# Minibinder substitutions at the surface of a bacterial DNA methyltransferase

The target is a bacterial DNA (cytosine-5)-methyltransferase, and the sequence used here may represent a single domain of the enzyme.

Target sequence: MKRSPILQQHVKEMRSYPTKAEQLLWQALRNRNFHGFKFRRQQQLGFYIVDFVCYEAKLIIELDGVHHADLVKTLEDEERTAELTKMGFRVLRFWNSDVEESWGVVMGAIEKMLLP

Starting binder, 66 residues: SIKKIIKLLKLIENILEIIVILQQLKKSEKSEELDEDDRAAFKINRKVFEESLAENISEFKKVLAQ

Computed backbone of the complex, before any changes:
Amino acid sequence: MKRSPILQQHVKEMRSYPTKAEQLLWQALRNRNFHGFKFRRQQQLGFYIVDFVCYEAKLIIELDGVHHADLVKTLEDEERTAELTKMGFRVLRFWNSDVEESWGVVMGAIEKMLLP
Amino acid sequence: SIKKIIKLLKLIENILEIIVILQQLKKSEKSEELDEDDRAAFKINRKVFEESLAENISEFKKVLAQ
């Protein structure tokens, strides 16, 4: 399907290639490797494309490479999270550096959301 | 005014694009065996785009009436 201008705007906000952090996390989540939960990556939900989603747990995981504090970016992330929550999902956000440098903390946080 | 006409044309473009998206979703729902995740995604996406369509039509009517 050729993408509409509306969808093209949201798709352009995505990178063409996965980051190292995305690749690392996907290897841990793919094939029900993490406590038997099925994750999908790069999934379209409404006008957004999310990094990872588990539908059965209603959990979205988002990775962000930007470390600088930015009011506009913070407001955009809040709006994105609010819309995804309205669809019924919980949203966990990590920095790419958290995945690469604090693996145990990241996986522990995900586990806590999946196995309350 | 010219500004009014430009705004109406943009709303028509949005409406037509959303209609195309909804037609593609309807076609995809029929074309293959779907698992539970696919069905959940289609349901969510259909609702979002139907609501957006209604919003654009409502705005078009408001602008037209001004």

The site on the target includes a strand and loop stretch, Q44, L45, G46 and F47, which offers both hydrophobic surface and backbone groups for hydrogen bonding. It also takes in the nonpolar M87 and F89, the aromatic Y55, and the basic K38 and R40. The binder meets it mainly through helix 2 and the preceding loop.

All structures and binding effects described here are model predictions, not experimental findings. Each candidate carries one or more binder substitutions and is compared with the template, the best design up to that point.

## Helix 1 and the nonpolar face of helix 2

The first candidate is E17→K + V48→I. In the starting design, E17 of helix 1 rests against target P5, while V48 of helix 2 lies over target G46 and F47. The pair is expected to reduce affinity and is not kept. The model cannot place this candidate with confidence, so its contacts are unknown. Either the charge reversal or the extra bulk over the target loop could be responsible.

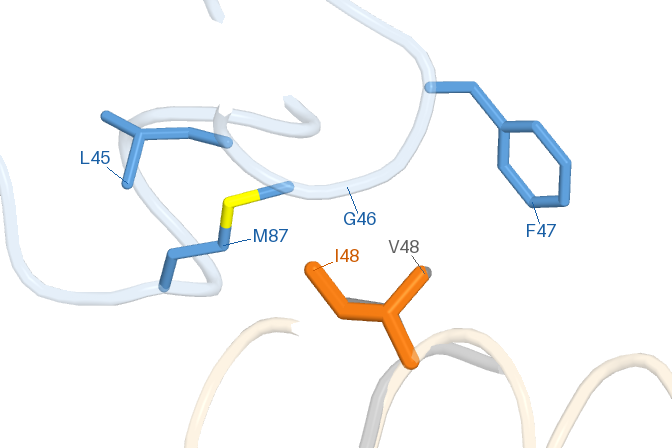
V48→I overlaid on the template's pose near target L45, G46, F47 and M87, with the old side chain in gray, the new one in orange and target residues in blue. Only one of the repeated predictions is pictured each time, with dashes for its possible hydrogen bonds; some don't hold up in repeat predictions, and the text doesn't count them.

I44→V shortens a helix 2 side chain that sits against target L45, M87 and F89. The result is a poorer predicted binder, and I44 stays. No reliable pose emerges. Valine keeps the branched shape of isoleucine but has one carbon fewer, which may leave this hydrophobic patch incompletely covered.

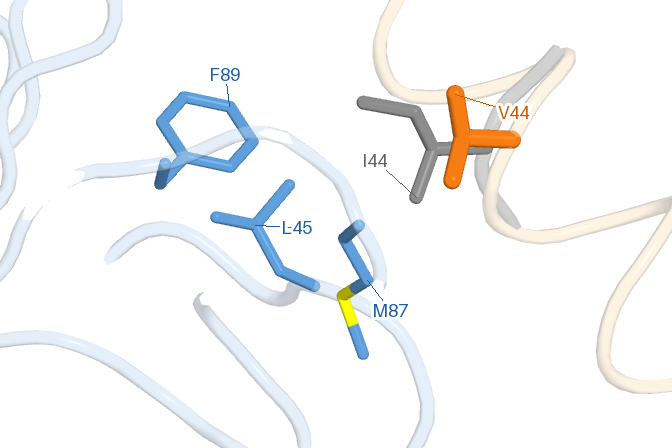
I44→V overlaid on the template's pose, with target L45, M87 and F89.

I5→K places a charge at a helix 1 position that has no consistent contact with the target. This substitution is expected to enhance affinity, and the candidate becomes the template. K5 has no consistent target contact either, so the interface does not explain the gain. An indirect effect on the binder's fold or surface charge is possible.

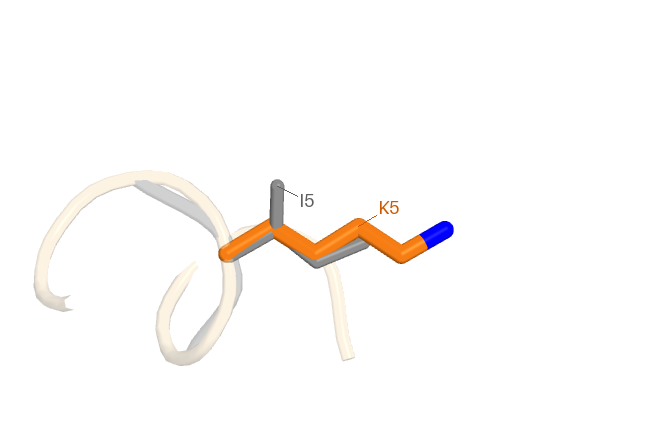
I5→K with the old binder overlaid on the new pose and no target residue close enough to be drawn.

I44→W + F49→V enlarges the residue facing target L45, M87 and F89 while shrinking the one that covers target G46 and F47. The combination is predicted to destabilize the complex severely and is dropped. Its binding geometry is uncertain. Tryptophan may be too large for the first patch and valine too small for the second, but their effects cannot be separated.

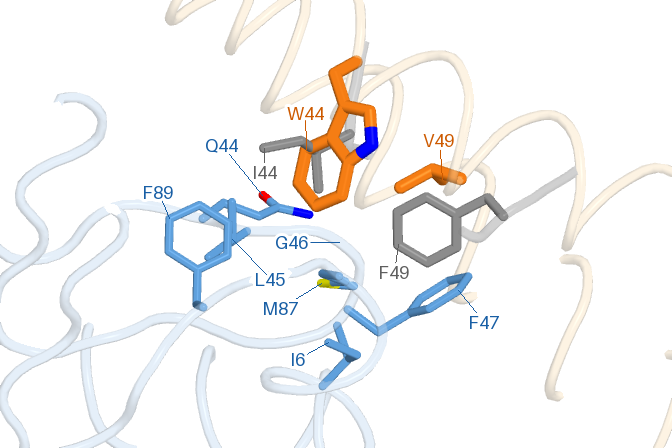
I44→W + F49→V, with target residues including L45, G46, F47, M87 and F89.

F49→Y adds a hydroxyl to the ring that lies against target G46 and F47. On this template, the change is predicted to diminish binding sharply, and phenylalanine is retained. The model settles on no dependable arrangement. A hydroxyl at an interface generally needs a well-placed partner to offset the loss of water, and it may not find one in this setting.

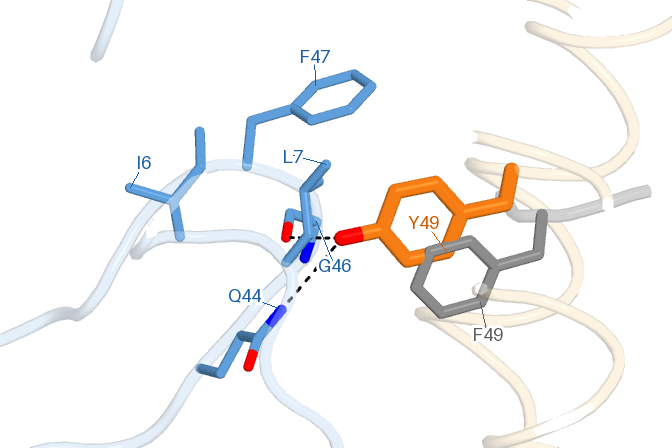
F49→Y, with target I6, L7, Q44, G46 and F47.

## Helix 2, from the charged end to the hydrophobic patch

D37→S removes a carboxylate that forms salt bridges with target K38 and R40, from a residue that also touches target Y55. The candidate is expected to be a much weaker binder and is set aside. It cannot be positioned reliably. Serine is polar but uncharged, so lost pairing with the basic target residues is a likely cause.

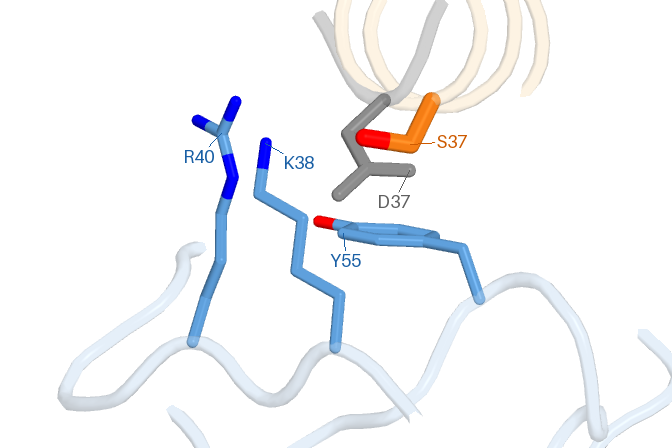
D37→S overlaid on the template's pose, with target K38, R40 and Y55.

I44→L changes the branching of the side chain against target L45, M87 and F89 without changing its size. A large reduction in affinity is expected, and the template keeps isoleucine. No trustworthy pose is available. Taken with the valine result, this suggests that the patch selects for shape as well as hydrophobicity.

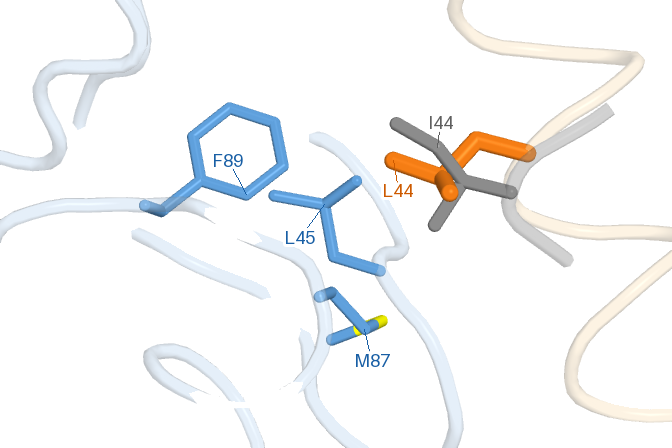
I44→L, with target L45, M87 and F89.

R39→K + A41→V alters two helix 2 residues, of which R39 has no regular target contact and A41 lies against target Y55. This is a far poorer predicted binder, and neither substitution is carried forward. The pose is unresolved. Valine could crowd the target tyrosine and is less favorable in a helix than alanine, although a contribution from K39 cannot be excluded.

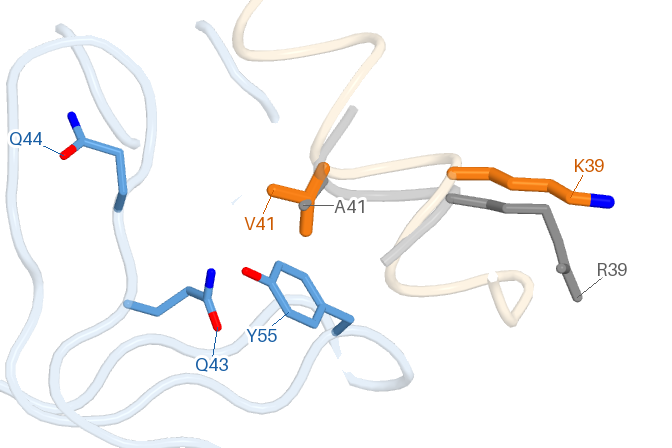
R39→K + A41→V, with target Q43, Q44 and Y55.

## The helix 1 flank and the contacts with target R40 and Y55

E13→K + I21→R introduces positive charges at two helix 1 positions, neither of which touches the target consistently. Together they are predicted to stabilize the complex, and both join K5 in the template. R21 now lies against target F47, while K13 only grazes target L7. The long arginine side chain can rest on an aromatic ring and may extend the interface in this way. The shift in charge could also matter, and neither substitution is tested alone.

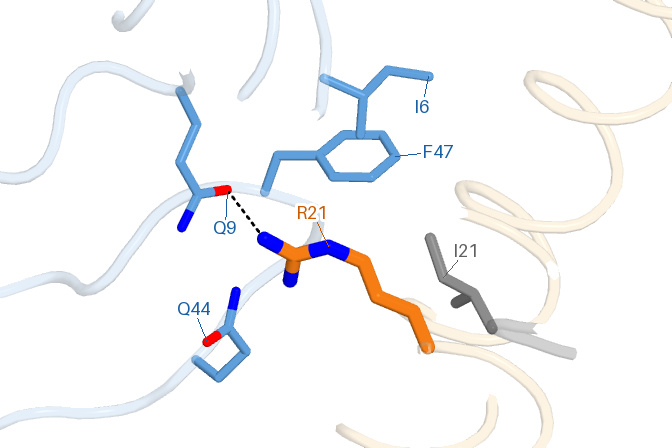
I21→R, with target I6, Q9, Q44 and F47.

D38→Y replaces the binder aspartate that forms a salt bridge with target R40. Predicted binding is greatly diminished, so D38 remains. The model gives no convincing placement. Tyrosine cannot supply the negative charge, and its ring may be hard to accommodate beside the target arginine.

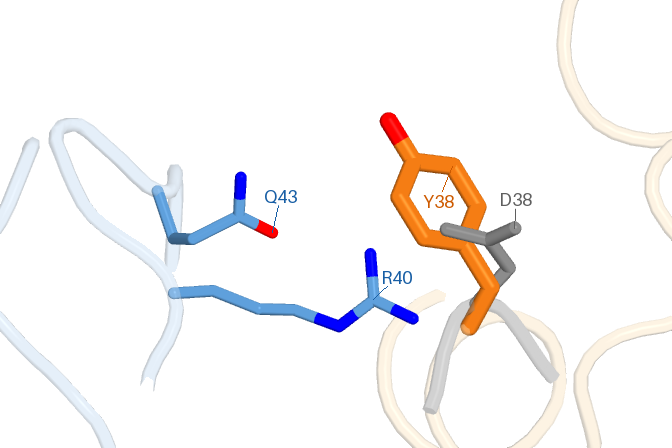
D38→Y, with target R40 and Q43.

E17→T + A41→E changes a helix 1 residue that has no stable target contact in this template, along with the alanine against target Y55. The pair is expected to reduce affinity substantially and is discarded. Its contacts cannot be assigned. Both candidates that enlarge A41 fare badly, which is consistent with limited room beside the target tyrosine, but each carries a second substitution.

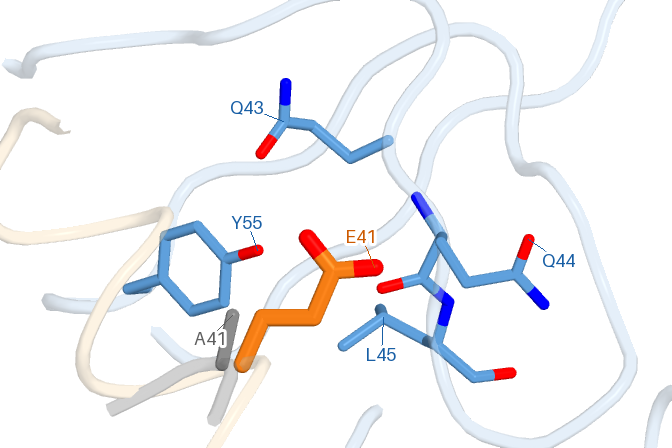
A41→E overlaid on the template's pose, with target Q43, Q44, L45 and Y55.

## The helix 2 binding face

I44→V is now made on the template containing K5, K13 and R21, where I44 still meets target L45, M87 and F89. The candidate is expected to be a far weaker binder and is not adopted. Again the pose is uncertain. Valine loses ground in both backgrounds, supporting the inference that the patch needs the full reach of isoleucine.

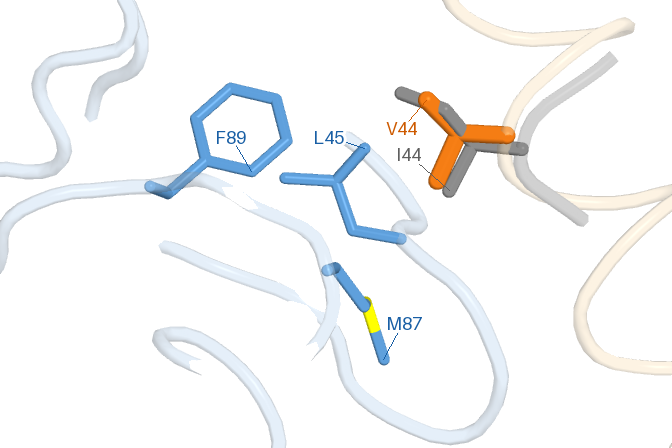
I44→V, with target L45, M87 and F89.

D37→N + S52→K changes both ends of the helix 2 face. D37 pairs with target K38 and R40 and touches target Y55, while S52 sits against target F47. The complex is predicted to be strongly destabilized, and the template stands. No credible pose is obtained. Asparagine keeps roughly the shape of aspartate without its charge, and lysine adds length and charge beside the target ring, so either could account for the loss.

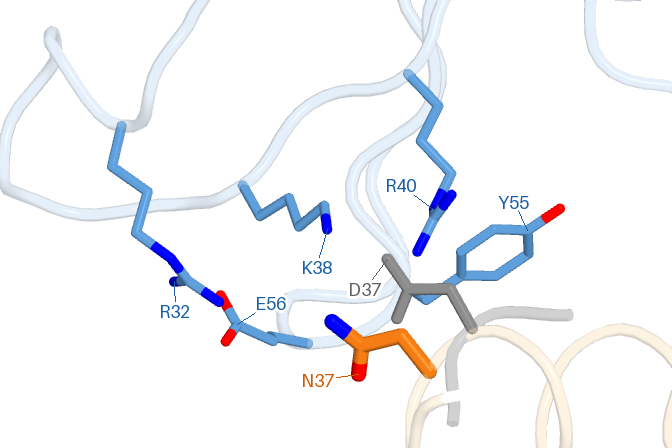
D37→N, with target R32, K38, R40, Y55 and E56.

D37→E lengthens the acidic side chain that engages target K38, R40 and Y55 by one methylene group. This too is a much poorer predicted binder, leaving aspartate in place. The candidate has no well-defined position on the target. Because the charge is preserved, the result suggests that the exact placement of the carboxylate matters.

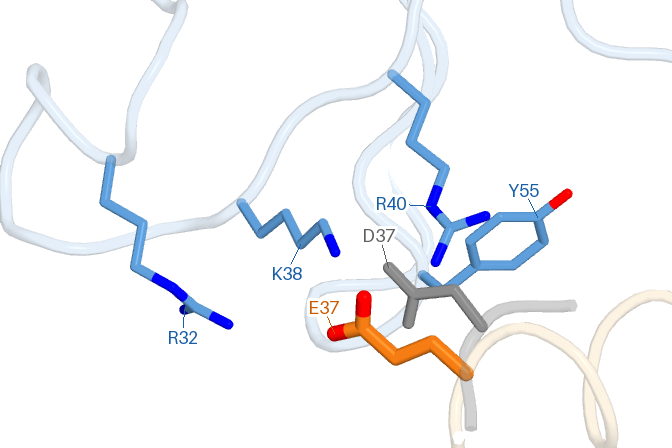
D37→E, with target R32, K38, R40 and Y55.

## Around target G46 and F47

E17→F puts an aromatic ring at a helix 1 position that lacks a persistent target contact. It is predicted to diminish binding and is not retained. F17 does reach the target, settling against I6, H10 and F47. At the same time, binder R21 leaves target F47 and forms a hydrogen bond with target Q44. The phenylalanine may displace a useful arginine contact, so added hydrophobic contact need not bring a net gain.

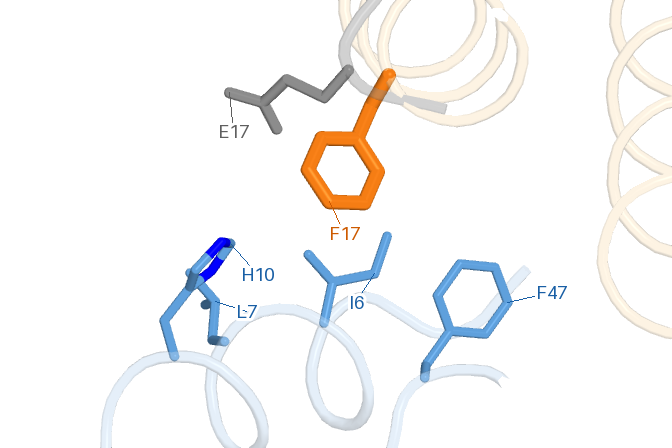
E17→F, with target I6, L7, H10 and F47.

S52→I replaces the small polar residue beside target F47 with a branched hydrophobic one. Affinity is expected to fall steeply, and serine is kept. The model cannot dock the candidate reliably. Isoleucine might seem a natural neighbor for phenylalanine, but this result and the earlier candidate containing K52 are both consistent with a shortage of space.

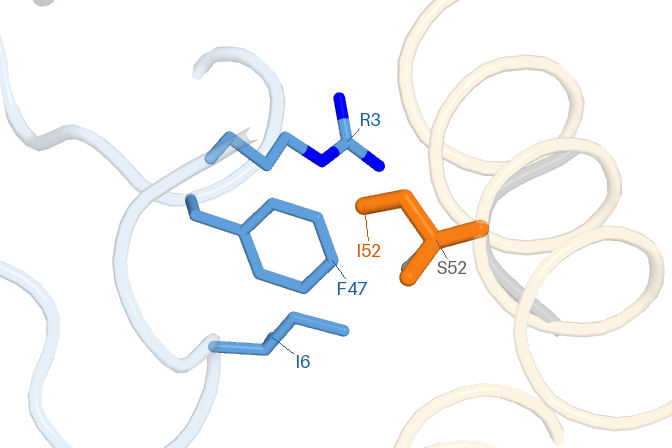
S52→I overlaid on the template's pose, with target R3, I6 and F47.

V48→M lengthens a side chain that, in this template, touches target G46, F47 and M87. The substitution is predicted to destabilize the complex markedly and is dropped. Its contacts remain undetermined. A compact valine probably suits this close approach to the target loop, a reading that also fits the earlier candidate containing I48.

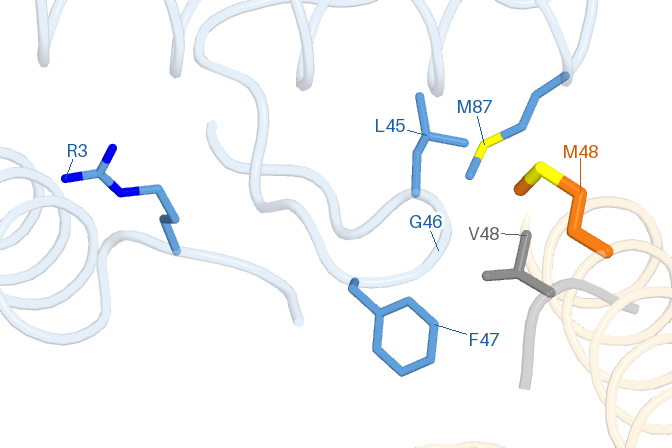
V48→M, with target R3, L45, G46, F47 and M87.

F49→Y is made again at the ring covering target G46 and F47, this time with K13 and R21 present. It is predicted to boost binding greatly, and the candidate becomes the template. Y49 preserves the ring contacts and adds a hydrogen bond to the backbone of target G46. Elsewhere, binder D37 gains close contact with target R40.

The new hydrogen bond plausibly contributes, but the same substitution is strongly unfavorable in the earlier prediction. The two templates differ only by E13→K + I21→R. One possibility is that R21, by also resting on target F47, helps hold the binder where the hydroxyl can reach its partner.

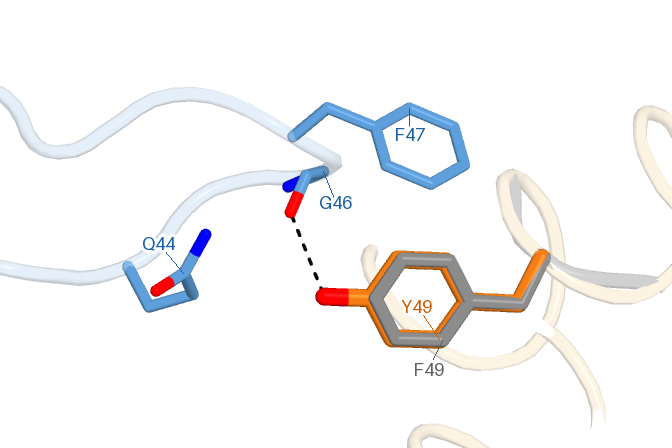
F49→Y, with target Q44, G46 and F47.

## The basic patch at target K38 and R40

D37→I substitutes a hydrophobic side chain for the aspartate that lies against target K38, R40 and Y55 and forms a salt bridge with target K38. The candidate is expected to be a much weaker binder and is not kept. I37 touches the same target residues and also E56, but it cannot form the salt bridge. Binder D35 loses its own salt bridge to target K38, and binder I44 gains contact with target Y55 while losing target L45 and M87. Removing the carboxylate therefore appears to disturb both the charged and the hydrophobic parts of the interface.

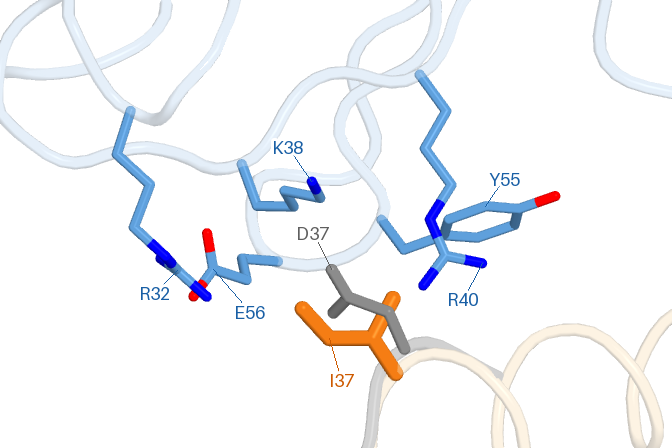
D37→I with the old binder overlaid on the new pose, showing target R32, K38, R40, Y55 and E56.

## The resulting design and the target's preferences

The best design overall carries I5→K + E13→K + I21→R + F49→Y. It is a far better predicted binder than the starting design, and its interface is modelled with confidence.

Final binder: SIKKKIKLLKLIKNILEIIVRLQQLKKSEKSEELDEDDRAAFKINRKVYEESLAENISEFKKVLAQ

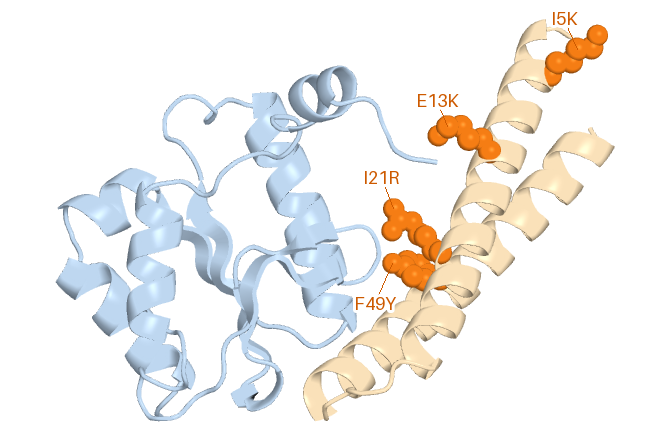
The whole final complex, with the target in pale blue, the binder in pale orange and the side chains that differ from the start as orange spheres.

The predictions favor a binder that presents acidic side chains to target K38 and R40, here through D35, D37 and D38. Position 37 appears to need aspartate specifically, since serine, glutamate and isoleucine each reduce predicted affinity. Along helix 2, the favored residues are a small A41 against target Y55, I44 against target L45, M87 and F89, and a compact V48 and S52 beside target F47. Binder N45 forms hydrogen bonds with the backbone of target Q44 and G46, although it is never varied.

Around the target loop, the predictions favor Y49 with its hydrogen bond to target G46, but only in the background containing K13 and R21. Binder I18 and R21 complete the cover of target F47 from helix 1. They disfavor removing the acidic groups at binder positions 37 and 38, reshaping I44, enlarging V48 or S52, and placing phenylalanine at position 17. Enlarging A41 also looks unfavorable, though that evidence comes only from paired substitutions.